Client: My target is the Arm DNA-binding domain-containing protein from Tenacibaculum maritimum: MQGKIFLNTREGQQLKNGAYPLICELTGNGKQKSFSLKMKFLDEEWNYEKQEPKKDKAKILIVRRKKSLLDNLLIKSIDDPKITDHSHLL

My starting nanobody, numbered sequentially along the chain: QVQLVESVGGLVQPGDSLRLSCAASGPTFYRLTLAWFRQVPGKEREFVSHIEYDGSANYADSVEGRFTISRDSAKRTVYLQMNTLAPEDTAAYYCAANPYHGFNLRQPELYDSWGQGTLVTVSS

Structure prediction before any mutation:
């Protein structure tokens, strides 16, 4: 299983306030899941190179924690491919 | 929207090198995934390489080790350095851009913007 966390800037995904939703995509066993991490950022608030917020320290730490939780999920999926519970990312 | 313009390609000999560039217009270069595809007449477009805005690069097996993709944010340009060219590399090369950063970036359907293409011919 593979996973990515990123700001969804695809055309049509911009929210009413101009922000973009933070999403997680998981892929494996011929399946793909995509879900919101319940955060949103304006284009100018997001560091695309690091894939995290530019300035808000609290939000930076939250995003880094979600990345760590994703990494743990991916590691567990190596040992048991049926593990797909992503509730901790929400 | 992004407009993409590739450099002039060329006619080269086997073993030669050639560098393609693709200039991107518009304000969103910093968040694009950029890619090179190629097409031989009568065949579908084939993935060559992509580079994401964090610098992560990916290559088709047929070009890995010989081709290098890079980007220059100040010049809003993506490059394809092609070394050790062979007749099998003869194709029209296309620059492409995708504002989405997910999986399956090797599929041409995920790219919203395309250059006009440039011909690279490696003599046999």

Consultant: All structures and binding outcomes here are computed predictions rather than laboratory measurements.

Client: The first candidate has G102A and F103N in the nanobody's CDR3. How does it fare?

Consultant: Predicted binding is reduced. Alanine restricts a flexible glycine position, and asparagine replaces an aromatic ring with a small amide. Neither design is placed reliably on the target, so I cannot tie the loss to a contact. The starting design stays as the parent, the one to build on and compare against.

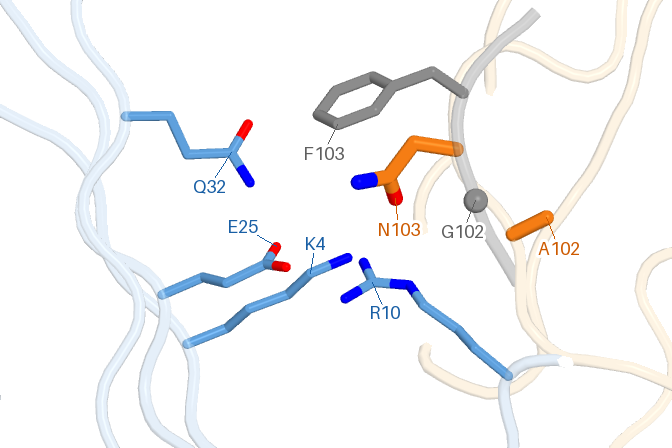
G102A and F103N with target K4, R10, E25 and Q32; in close-ups, old side chains are gray, new ones orange and target residues blue. Here and below, any dashes link polar atoms that lie close in one sampled model; a bond that most other predictions lack is treated as absent in the text.

Client: What about P99L with G102L?

Consultant: The pair is predicted to be harmful. Two leucines make CDR3 greasier and remove both proline's rigidity and glycine's freedom. The position on the target remains uncertain, which leaves the cause open.

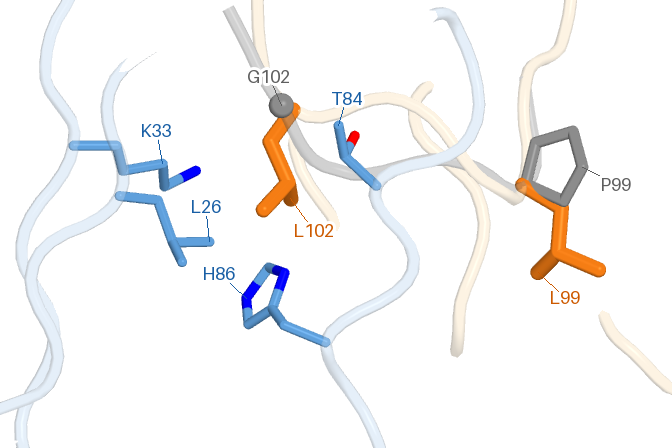
G102L and P99L, shown with target L26, K33, T84 and H86.

Client: And G102F with F103L?

Consultant: This is predicted to weaken binding. It effectively moves the aromatic ring one place earlier in CDR3 and adds bulk, but no dependable binding mode emerges to explain the drop.

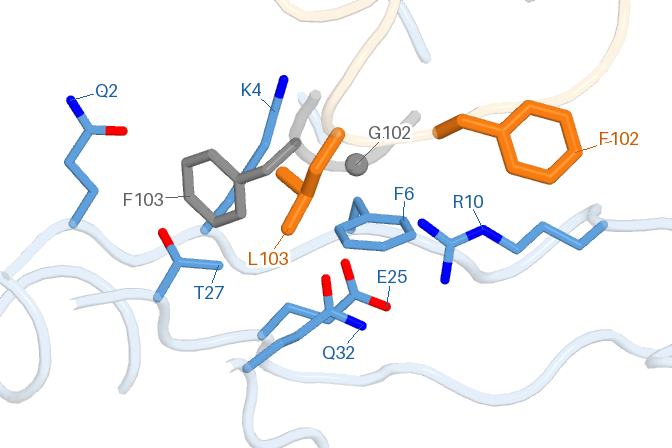
F103L and G102F amid target residues including K4, F6, E25 and T27.

Client: Suppose CDR3 takes H101R and F103R.

Consultant: The predicted effect is negative. Arginines can pair with acidic side chains, but there is no trustworthy evidence that these two find partners.

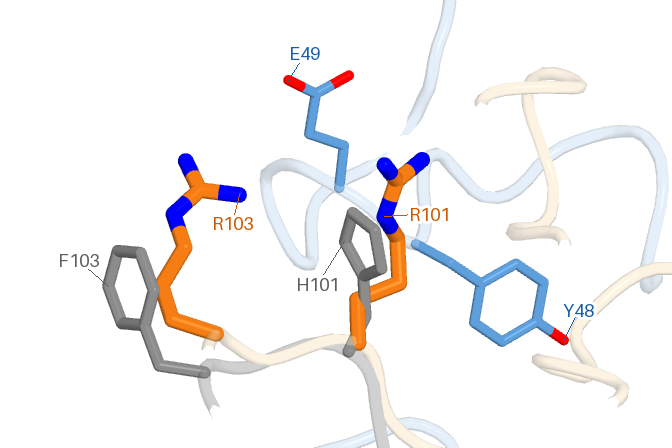
F103R and H101R, with target Y48 and E49.

Client: How about P99D with F103R?

Consultant: Predicted binding is reduced against the same parent. Opposite charges replace two nonpolar CDR3 residues. With the arrangement of the complex unresolved, I cannot say which mutation matters.

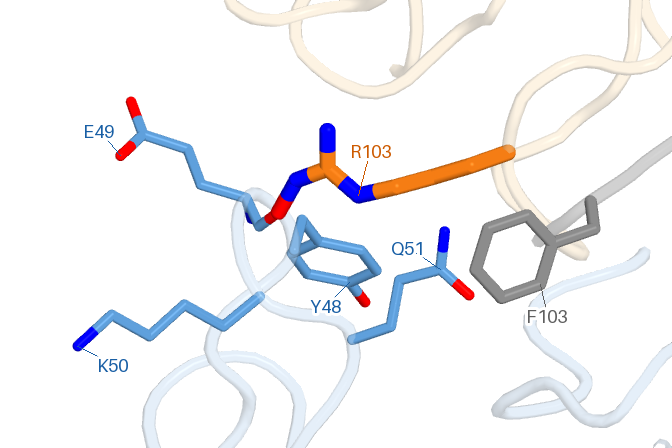
F103R, with target Y48, E49, K50 and Q51.

Client: What do P108E and L110E do, further along CDR3?

Consultant: They are predicted to be damaging. Both add negative charge, and losing the proline may loosen the loop, though there is no credible interface against which to check that idea.

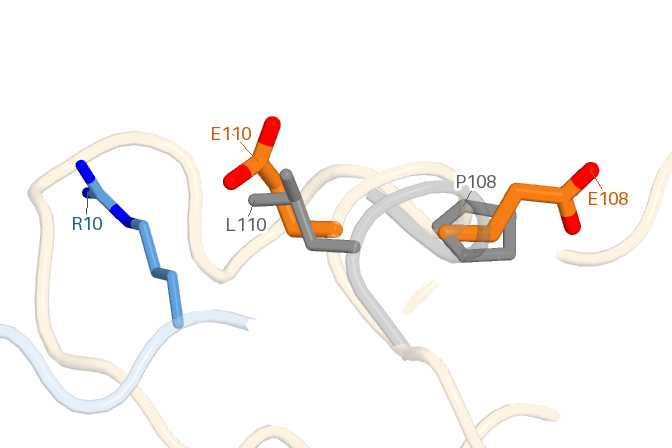
L110E and P108E, shown with target R10.

Client: Take Y30S in CDR1 together with G102Q in CDR3.

Consultant: That combination is predicted to weaken binding. One loop gives up an aromatic surface while the other gains a polar side chain. The docking is too uncertain to supply a reason.

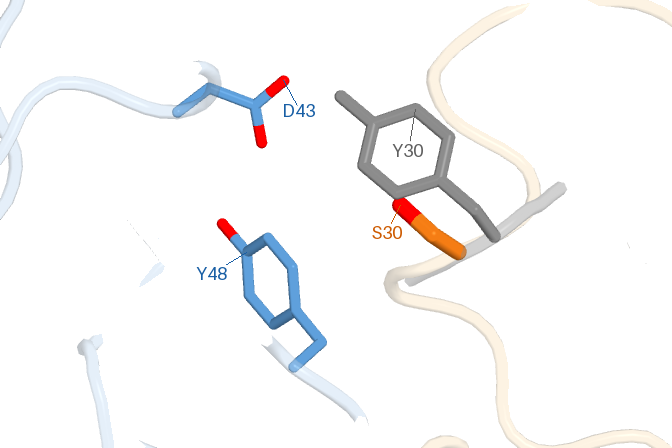
Y30S, with target D43 and Y48.

Client: And D54S in CDR2 with H101W in CDR3?

Consultant: The predicted effect is negative. Serine removes a charge and tryptophan offers a broad ring for packing, yet the nanobody finds no well-defined site.

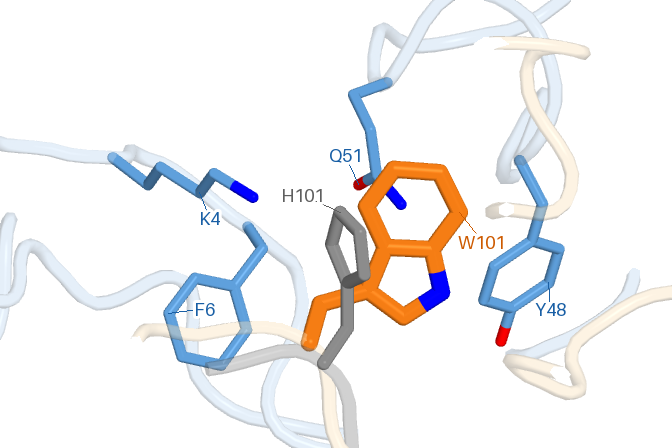
H101W, with target K4, F6, Y48 and Q51.

Client: What happens with E52D in CDR2 and Y100L in CDR3?

Consultant: These are predicted to be harmful. Aspartate keeps the charge on a shorter reach, while leucine gives up tyrosine's ring and hydroxyl. No contacts are reliable enough to interpret.

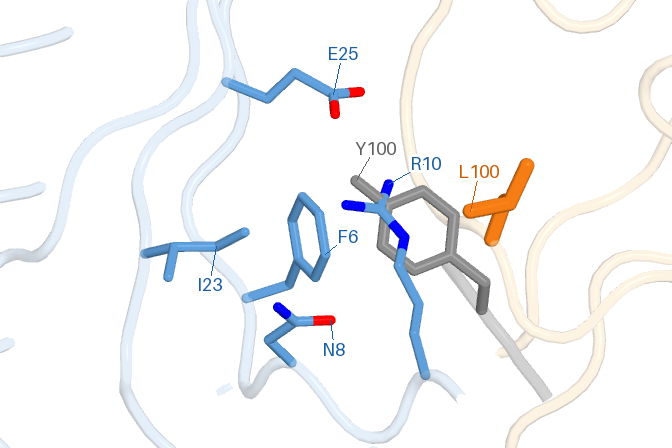
Y100L, with target F6, N8, R10, I23 and E25.

Client: What if Y100L is paired with D54H instead?

Consultant: Predicted binding is reduced, and the placement stays doubtful. Both candidates with Y100L fall behind, which may mean the tyrosine is useful, but each also changes CDR2. The parent is still the starting design.

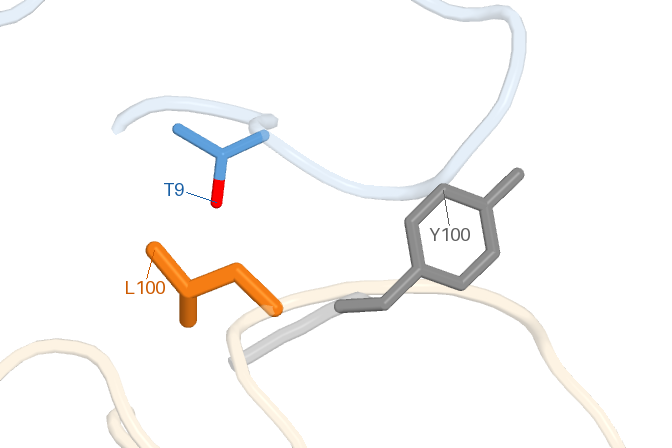
Y100L, shown with target T9.

Client: How does Y53S in CDR2 do with P99D in CDR3?

Consultant: Predicted binding is greatly improved, and the nanobody now takes up a well-defined position. Its S53 lies against target Y48 and hydrogen-bonds to that residue's backbone. Its D99 rests on target T9 and forms a hydrogen bond there too.

Both target residues are in loops, and short polar side chains may let the nanobody come close enough to bond with them. P99D did not help alongside F103R, so its value may depend on its companions, and neither mutation can take sole credit. Both carry forward in the new parent.

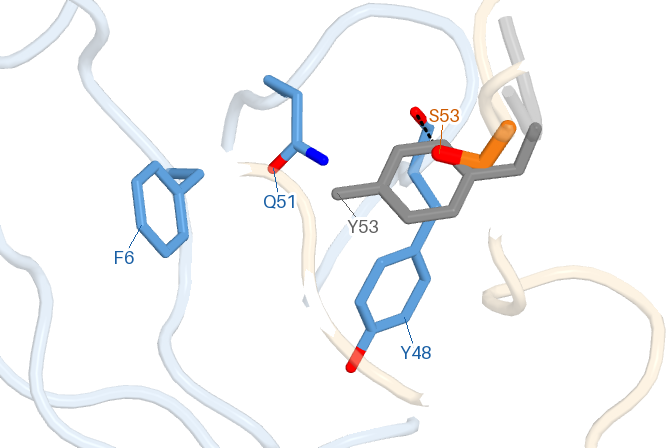
Y53S, with target F6, Y48 and Q51.

Client: From that parent, what about R31M in CDR1 and L110F in CDR3?

Consultant: They are predicted to weaken binding severely. In the parent, nanobody R31 forms a salt bridge with target D43, on a helix, and lies against target T9 and Y48. Nanobody L110 only grazes target R10. After the mutations, the defined placement is lost.

Methionine keeps a long side chain but cannot pair with an acid, so the missing salt bridge is a plausible cause. The bulkier F110 could also contribute. Neither mutation is kept.

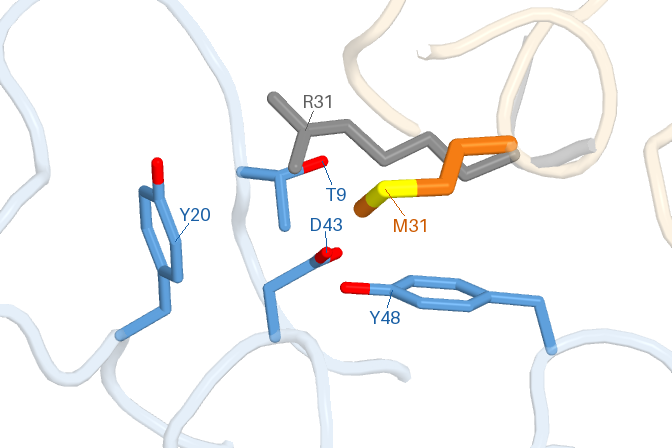
R31M, with target T9, Y20, D43 and Y48.

Client: And E52Y in CDR2 with H101Q in CDR3?

Consultant: The predicted effect is strongly positive. Nanobody E52 has a salt bridge with target K4, whereas Y52 merely brushes that lysine. Q101 does what H101 does, bonding through its backbone to K4 and leaning on target F6, both in a strand. Nanobody G102 also loses its backbone hydrogen bond to K4.

These contacts do not explain the gain, although they show that the K4 salt bridge is dispensable in this setting. The candidate becomes the parent, with both mutations.

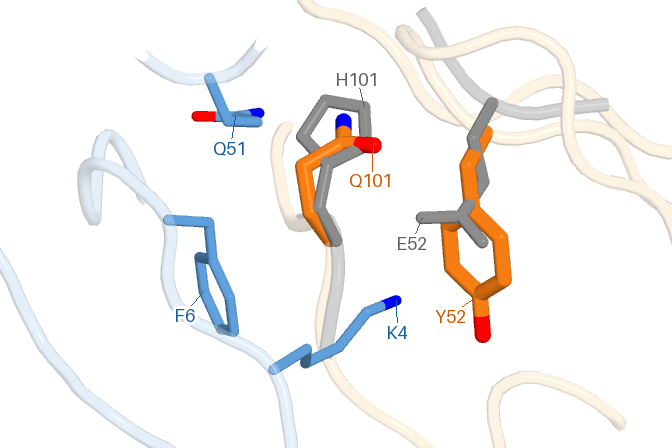
H101Q and E52Y, with target K4, F6 and Q51.

Client: What does T33V in CDR1 do together with Q101H?

Consultant: Predicted binding is sharply reduced. Nanobody T33 has no consistent contact with the target, while Q101 engages target K4 and F6. With valine and histidine in their places, the complex is no longer reliably defined.

Histidine made those same contacts in an earlier parent, so it is not inherently incompatible with this site. It may suit Y52 less well than E52, or the T33 hydroxyl may support the nanobody's own loops. This candidate cannot separate those possibilities, and the parent stands.

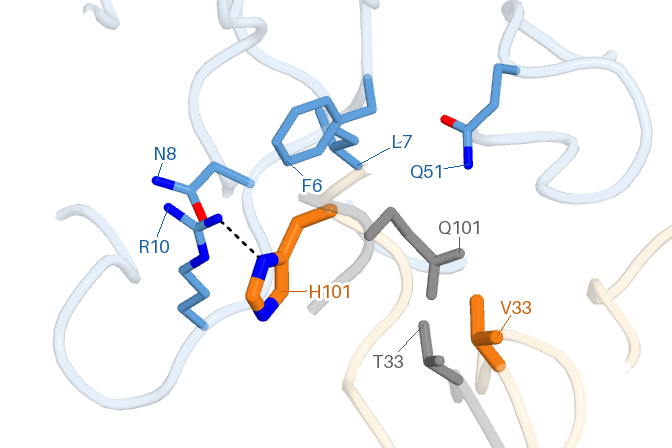
Q101H and T33V, with target F6, L7, N8, R10 and Q51.

Client: How about Y30H in CDR1 and D112K in CDR3?

Consultant: This pair is predicted to be advantageous. Nanobody Y30 hydrogen-bonds to target D43 and sits against both D43 and Y48. H30 keeps the hydrogen bond and the Y48 contact, while neighboring R31 now nestles against D43. At position 112, the aspartate has no lasting target contact, and the lysine lightly touches target E11.

The smaller ring may leave R31 more room, and the charge reversal may suit the acidic E11, though neither effect is isolated. Both mutations join the parent.

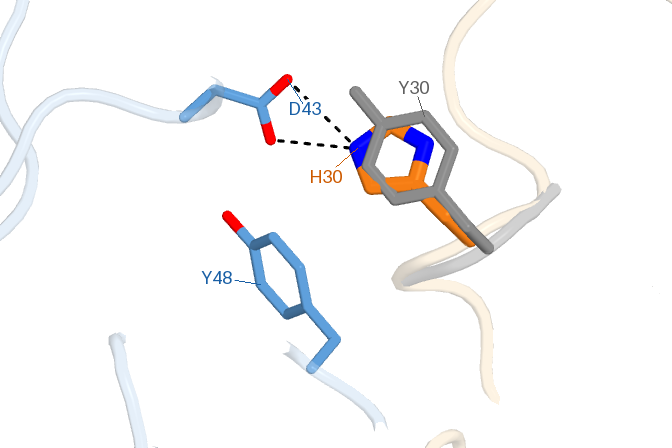
Y30H, with target D43 and Y48.

Client: What is the outcome of Q101I with F103Y in CDR3?

Consultant: They are predicted to be very damaging. Nanobody Q101 has its backbone bond to target K4 and its contact with F6, but I101 loses both and only skims target R10. Nanobody F103 spreads over the strand residues Q2, G3, K4, E25 and T27, with a backbone hydrogen bond to E25. Y103 keeps most of this and adds a hydrogen bond to the G3 backbone, but no longer packs against E25.

Elsewhere, nanobody N104 loses its hydrogen bond to target Q32, while K112 gains a salt bridge with E11. The new bonds evidently do not compensate. Isoleucine branches close to the backbone and may distort the loop, or the added hydroxyl may shift it. Neither mutation is kept.

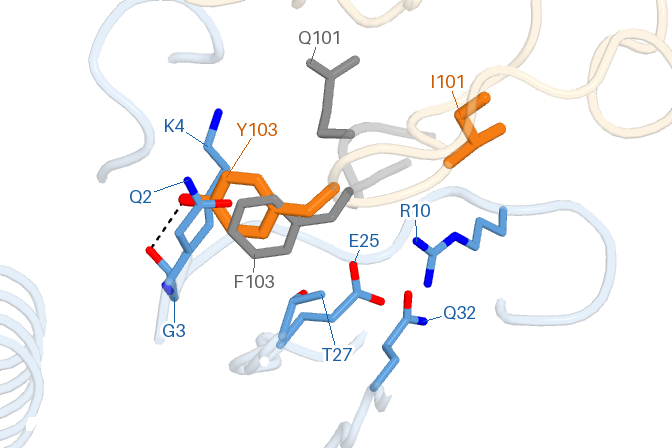
F103Y and Q101I amid target residues including G3, K4, R10, E25 and Q32.

Client: Which design comes out best overall?

Consultant: The one carrying Y30H, E52Y, Y53S, P99D, H101Q and D112K. Its predicted binding is greatly improved over the start, and its modelled interface is well defined.

Its sequence is: QVQLVESVGGLVQPGDSLRLSCAASGPTFHRLTLAWFRQVPGKEREFVSHIYSDGSANYADSVEGRFTISRDSAKRTVYLQMNTLAPEDTAAYYCAANDYQGFNLRQPELYKSWGQGTLVTVSS

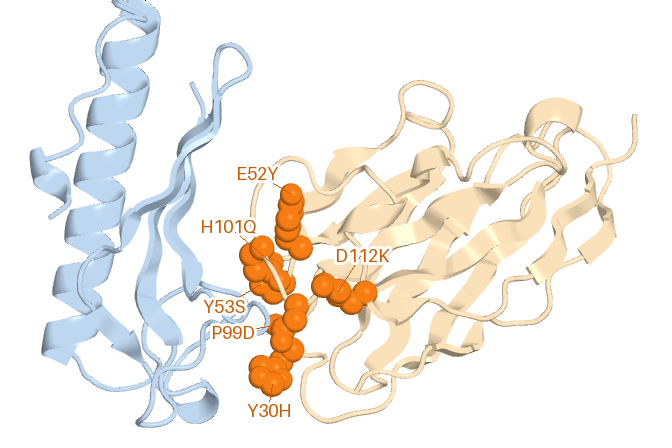
The whole final complex, with the target pale blue, the nanobody pale orange and side chains that differ from the start as orange spheres.

Client: So what does this target want from a binder?

Consultant: The predictions favor a CDR3 that lies along the target's strands, combining backbone hydrogen bonds with aromatic packing. Nanobody F103 covers target Q2, G3, K4, E25 and T27. Y100 lies against F6 and R10 and offers a hydrogen bond to E25. Polar Q101 rests on F6 and bonds through its backbone to K4, while the small amide of N104 reaches Q32.

Toward the target's loops, they favor short polar side chains. Nanobody D99 bonds to T9 and, backbone to backbone, to R10. S53 bonds to Q51 and the Y48 backbone, with D54 resting on E49. At target D43, they favor a hydrogen-bonding ring at nanobody position 30 and a long, positive side chain at 31, where arginine also bonds to Y20. Y52 and K112 belong to favored pairs, but their roles are less clear.

The predictions argue against removing the charge at 31, putting a branched hydrophobic residue at 101, replacing F103 or Y100, or assuming that a residue without target contacts, such as T33, is free to change. Each caution comes from paired mutations, so it is an inference about that position.